Interviewer: The target is an NAD(P)-dependent oxidoreductase from Neobacillus, possibly one domain of it: MDKAIIIGVYNFVSFQLCQTLLNKGIEVKGIQIDSQTNLFLEEKRLEIGRNANFIEESLPHLNKADGGEKSGKQPLILSVYDLYMQRHEKIIEDKTVLNEIVHYLEQNKNSTNLVIIAPIQFLIDNRSFITPFLARTRDLEMNIQMIYLPTIFGPWQPPIFMFQQAIASSYHEANITPSDREWTEDALFAADAAETMYEIIETGNPGSYLLESGKKGYWEQCAAYFDKNIKASEQRISVPMDREITRVKAKFLTPISEAVTLQKEHMKLLNNTNF

The starting design is a 94-residue minibinder: MEDKTKLEIFVLPMKYKGKYMLYVRLTKEDEDGPESYDMLHELKEDDDGVSIDFEEIFEEFISEAKKNLGLDDKESKKKIKEILKKLIEEVLKN

Backbone model:
Amino acid sequence: MDKAIIIGVYNFVSFQLCQTLLNKGIEVKGIQIDSQTNLFLEEKRLEIGRNANFIEESLPHLNKADGGEKSGKQPLILSVYDLYMQRHEKIIEDKTVLNEIVHYLEQNKNSTNLVIIAPIQFLIDNRSFITPFLARTRDLEMNIQMIYLPTIFGPWQPPIFMFQQAIASSYHEANITPSDREWTEDALFAADAAETMYEIIETGNPGSYLLESGKKGYWEQCAAYFDKNIKASEQRISVPMDREITRVKAKFLTPISEAVTLQKEHMKLLNNTNF
Amino acid sequence: MEDKTKLEIFVLPMKYKGKYMLYVRLTKEDEDGPESYDMLHELKEDDDGVSIDFEEIFEEFISEAKKNLGLDDKESKKKIKEILKKLIEEVLKN
């Protein structure tokens, strides 16, 4: 792929994937959706704003003709994972947002793969908030890649995640508040997940993919490096076996101590007046 | 007892850009599902540590909750005020 469109580009997983694609020399059109969801927007803009391959657009500009409208092999990437984890489902339920995205897909259905990054929980509960969107895309007969993720951690992780709470707290006794949406059965470092997603997207092969660490108890192993007070859910949940889902192990796992250090150093960098 | 709208507030004191902040997440849950709004509020430092203008914080949170979550009824405003007062007092005892 030479170009990609990322909807909600400044969201956590979306931004990591954006950076990974830019580092590979891929052009990225990042679509900014509603500023209310991004406390660190200006910092993220500064980080990627000097990359000549990056273009930020607003959602209304998604469908404005750019003269060379036939961009072959241009995936459109939507992170439902980010919306779900942030409890921002209503953004994609908004008719204006939905209609702009679907209109783009209608105009480009022969040259565009739709990539949906989803929470692993969708394999268990069959959540319905994206069902209307998916139904409209099925009617277009598009190539669709569904990529299901466990808990993702790393630089820019939202404070609603237990790992980030442990780092961001100004107390020596962090008061960790679990989220009912946090998956504690597996985890992936954001850069490792983005590399694996890049490889799936590059194939262009439609289907459903579940990303895994491939390591037993990996969430707990990562949690131990953040804080002793971080506990997995007491209920163990397994993903149902489904022959239509391809399980993909990350080819490379950043050593946990290194991944945690990178996330801690990033938080320290955001506080640029350290002692 | 039969209150269908549930309001939850998460507060995390943190340091950001060398300043003490409150990270605040307001979550409204009703029959249409959950909706959250996140914000940072800068805390002021003085000789005795971190000082707080409670009315300033309260008015800001109420304004943002109204604008972004549609929380505009008297009971929601009262609940926000009580939760914020309790959480801020407990969090800022350092």

Where do they meet?

Designer: The binder's first strand runs along target Q165 and A168 through Y171, and the following loop reaches target E43, L270 and N271. Its second and third strands meet target L39, Q86, R87, K90, P159 and I160. Every structure here, and every gain, loss or tie, is computed rather than measured.

Interviewer: What do the binder edits L12H and L40M do?

Designer: The design ranks lower than the start. On strand 1, L12 rests against target Q165 and S169, while histidine keeps only Q165. On strand 3, M40 meets target L39 as leucine does. Hydrogen bonds from binder P13 to target S170 and binder R25 to target Q86 disappear. Neither edit can be blamed alone.

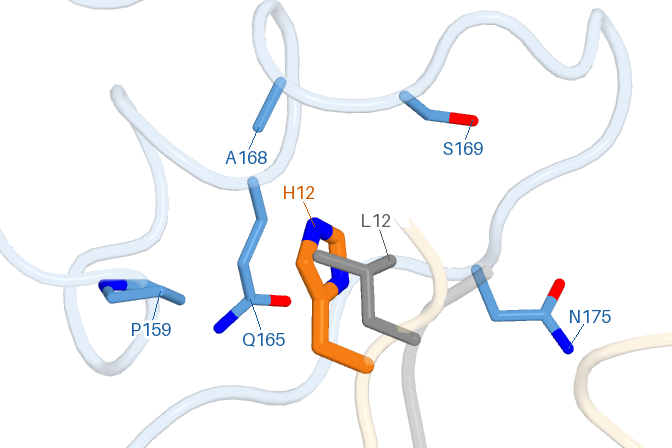
L12H is shown near target Q165 and S169, with the old side chain gray, the new one orange and target residues blue. Throughout, dashed lines are the polar contacts of just the one model drawn; the text goes by what most predictions agree on, which may be fewer bonds.

Interviewer: And V91L, in the binder's second helix?

Designer: It ranks about the same, so the start remains the current lead. Leucine still touches target Y171 but lacks valine's backbone hydrogen bond to it, while binder Y37 picks up target T37.

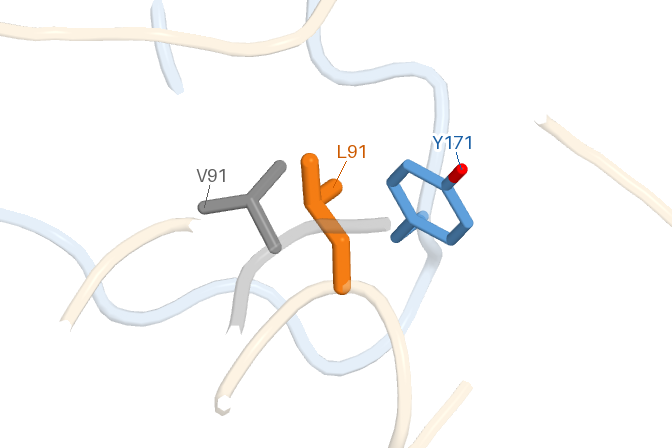
V91L is shown beside target Y171.

Interviewer: What about K17A, in the loop after strand 1?

Designer: That is a predicted loss. Alanine keeps the backbone hydrogen bond with target L270 but cannot replace lysine's salt bridge to target E43, which probably matters. Binder P13 also loses its contacts with target S170 and Y171.

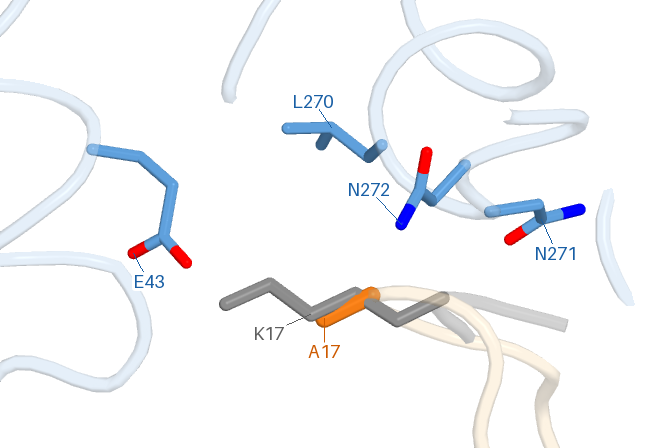
K17A is shown with target E43 and L270.

Interviewer: How does M14F fare, on strand 1?

Designer: It ranks worse. Methionine lies against target A168, and phenylalanine also reaches target M267. However, binder P13 again loses target S170 and Y171, so the rigid ring may unsettle the strand.

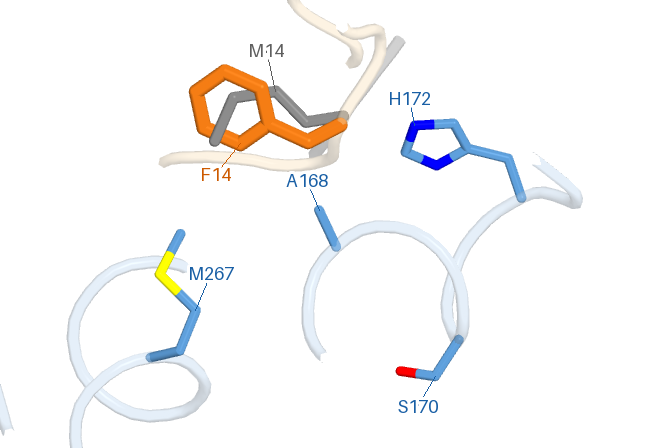
M14F is shown near target A168 and M267.

Interviewer: And its neighbor, with P13T?

Designer: That edit is predicted to impair binding. Proline sits against target Y171 and shares a backbone hydrogen bond with target S170. Threonine lacks that bond and only grazes the tyrosine, perhaps because its branched side chain fits poorly.

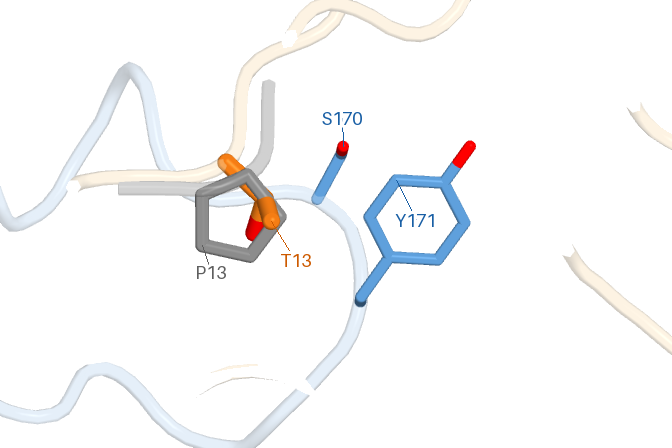
P13T is shown with target S170 and Y171.

Interviewer: What happens with V11A and K17R together?

Designer: The design ranks higher and becomes the current lead, carrying both edits forward. Position 11, on strand 1, has no stable target contact either way. Arginine preserves the links to target E43 and L270 and adds contact with target F275, plausibly through its broad, flat end. Binder Y16 also gains contacts with target L39, E43 and N271. The credit cannot be divided between the edits.

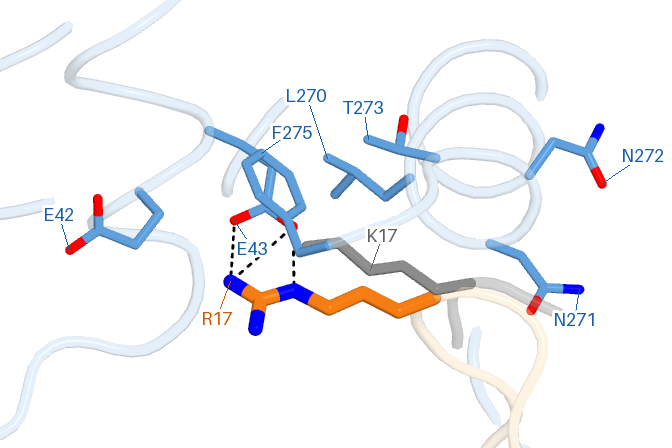
K17R is shown among target E43, L270 and F275.

Interviewer: What does K15P do to that lead?

Designer: It ranks lower. Lysine on strand 1 only brushes the target, whereas proline presses against target Y171, M267 and N271. Yet binder L12 loses target S169, and binder P13 loses target S170 and Y171. Proline's constrained backbone may pull the strand out of alignment.

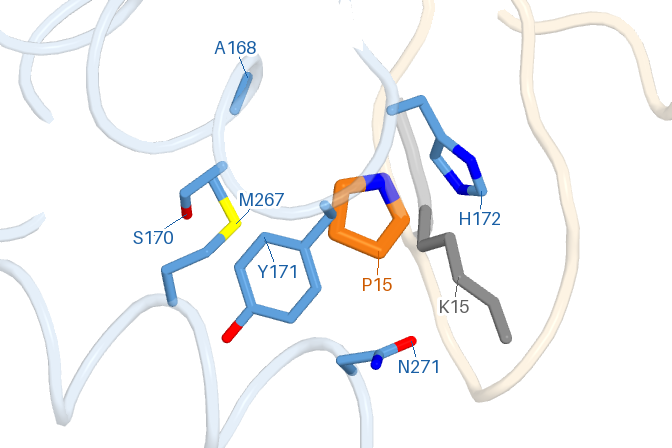
K15P is shown near target Y171, M267 and N271.

Interviewer: How about F10Y with R25E?

Designer: The ranking is essentially unchanged, and neither is kept. On strand 1, tyrosine retains phenylalanine's contacts with target Q165 and T177 but drops P159 and I160. On strand 2, glutamate gives up arginine's hydrogen bonds to target Q86. The contacts don't explain why this costs so little.

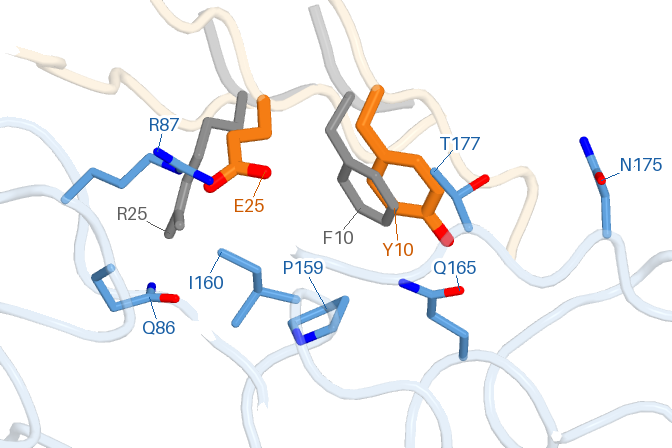
F10Y and R25E are shown with target Q86, I160, Q165 and T177.

Interviewer: And R17K with Y37F?

Designer: A predicted loss. This lysine touches target F275 but lacks the salt bridge to target E43, and its backbone bond moves from target L270 to N271. On strand 3, Y37 meets target T37, while phenylalanine has no lasting contact. Either edit could be responsible.

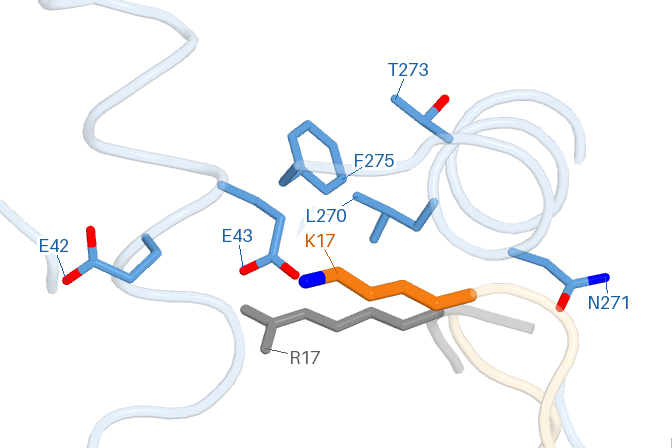
R17K is shown with target E43, N271 and F275.

Interviewer: What comes of L92I, in helix 2?

Designer: It roughly ties with the current lead, which stays. Neither side chain steadily touches the target, and small contact losses at binder R25 and Y37 appear tolerable.

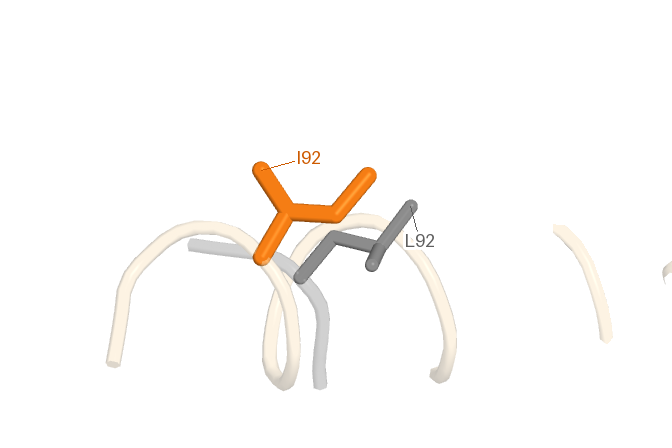
L92I is shown with no target residue close enough to draw.

Interviewer: What if R17K comes with S36V?

Designer: That is predicted to be neutral, and neither carries forward. Lysine loses target F275 but forms salt bridges with target E42 and E43, suggesting that charge pairing matters more than arginine itself. On strand 3, valine stays against target R87 without serine's hydrogen bonds.

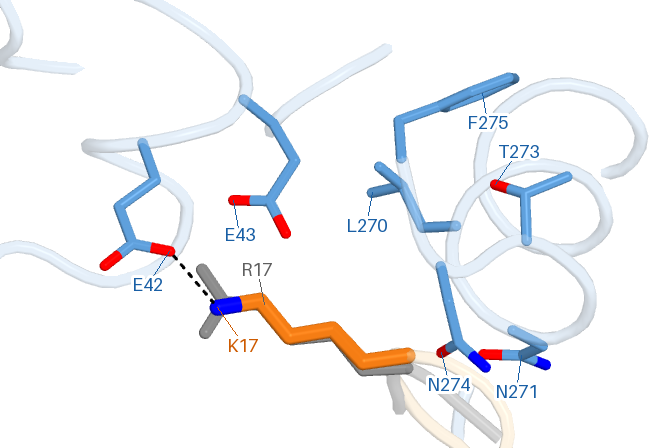
R17K is shown near target E42, E43 and L270.

Interviewer: How does R25M rank?

Designer: About level, so the current lead holds. Methionine keeps arginine's contact with target I160 but loses the hydrogen bonds to target Q86. A positive charge seems dispensable here.

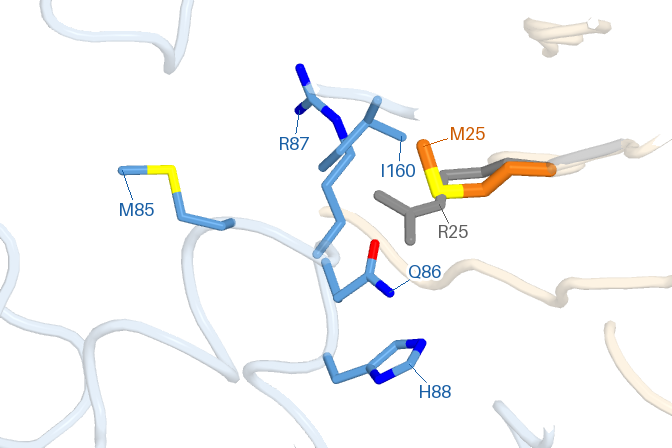
R25M is shown with target Q86 and I160.

Interviewer: And P13S with V91Q?

Designer: There is no appreciable change, and neither is adopted. Serine preserves proline's contacts with target S170 and Y171 and adds a side-chain hydrogen bond to S170. Glutamine only skims target Y171, where valine rests. The effects could offset each other, but proline itself appears unnecessary.

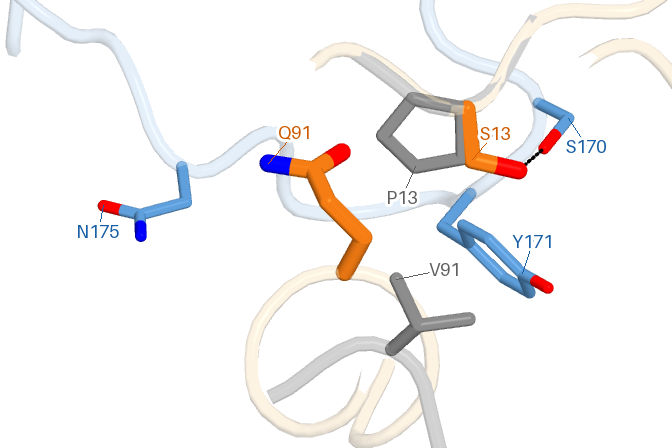
P13S and V91Q are shown beside target S170 and Y171.

Interviewer: What about R25Q?

Designer: It is a predicted gain and becomes the current lead. Glutamine keeps the hydrogen bond to the backbone of target Q86, shedding arginine's other contacts with Q86 and I160. Binder S36 also loses its backbone-to-backbone bond with target R87. These losses don't explain the gain, though a shorter, neutral donor might sit more comfortably near the positively charged R87.

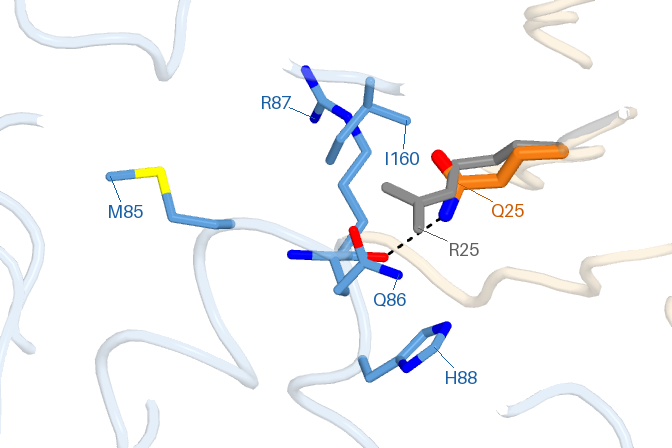
R25Q is shown with target Q86, R87 and I160.

Interviewer: Which design is best overall?

Designer: The one carrying V11A, K17R and R25Q, which ranks far above the start and has a confidently predicted interface: MEDKTKLEIFALPMKYRGKYMLYVQLTKEDEDGPESYDMLHELKEDDDGVSIDFEEIFEEFISEAKKNLGLDDKESKKKIKEILKKLIEEVLKN

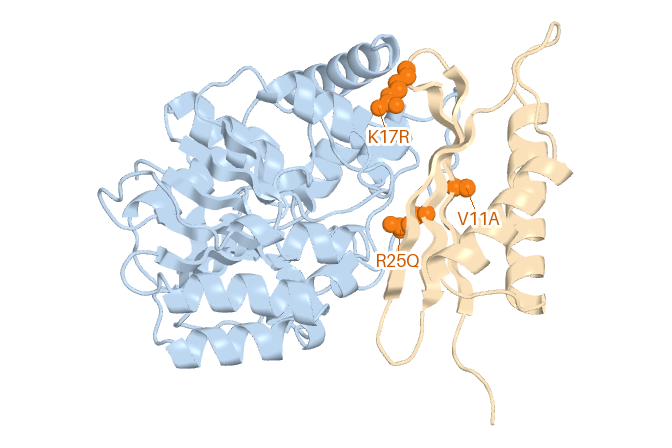
The final complex is shown with the target pale blue, the binder pale orange and side chains that differ from the start as orange spheres.

Interviewer: So what does this target want from a binder?

Designer: The predictions favor a first strand with hydrophobic F10, L12 and M14 against target P159, I160, Q165, A168 and S169. Binder position 13 should hold its backbone bond to target S170, as proline and serine can. Every design losing that bond ranks lower.

They also favor a positive side chain at binder 17 that pairs with target E43, and glutamine at binder 25, bonded to the backbone of target Q86. Binder Y16 and Y23 supply aromatic contacts around target L39, though no edit tests them.

They disfavor threonine at binder 13, phenylalanine at 14, proline at 15 and alanine at 17. Extra local contact seems a poor trade when the first strand loses its hold on target S170 and Y171.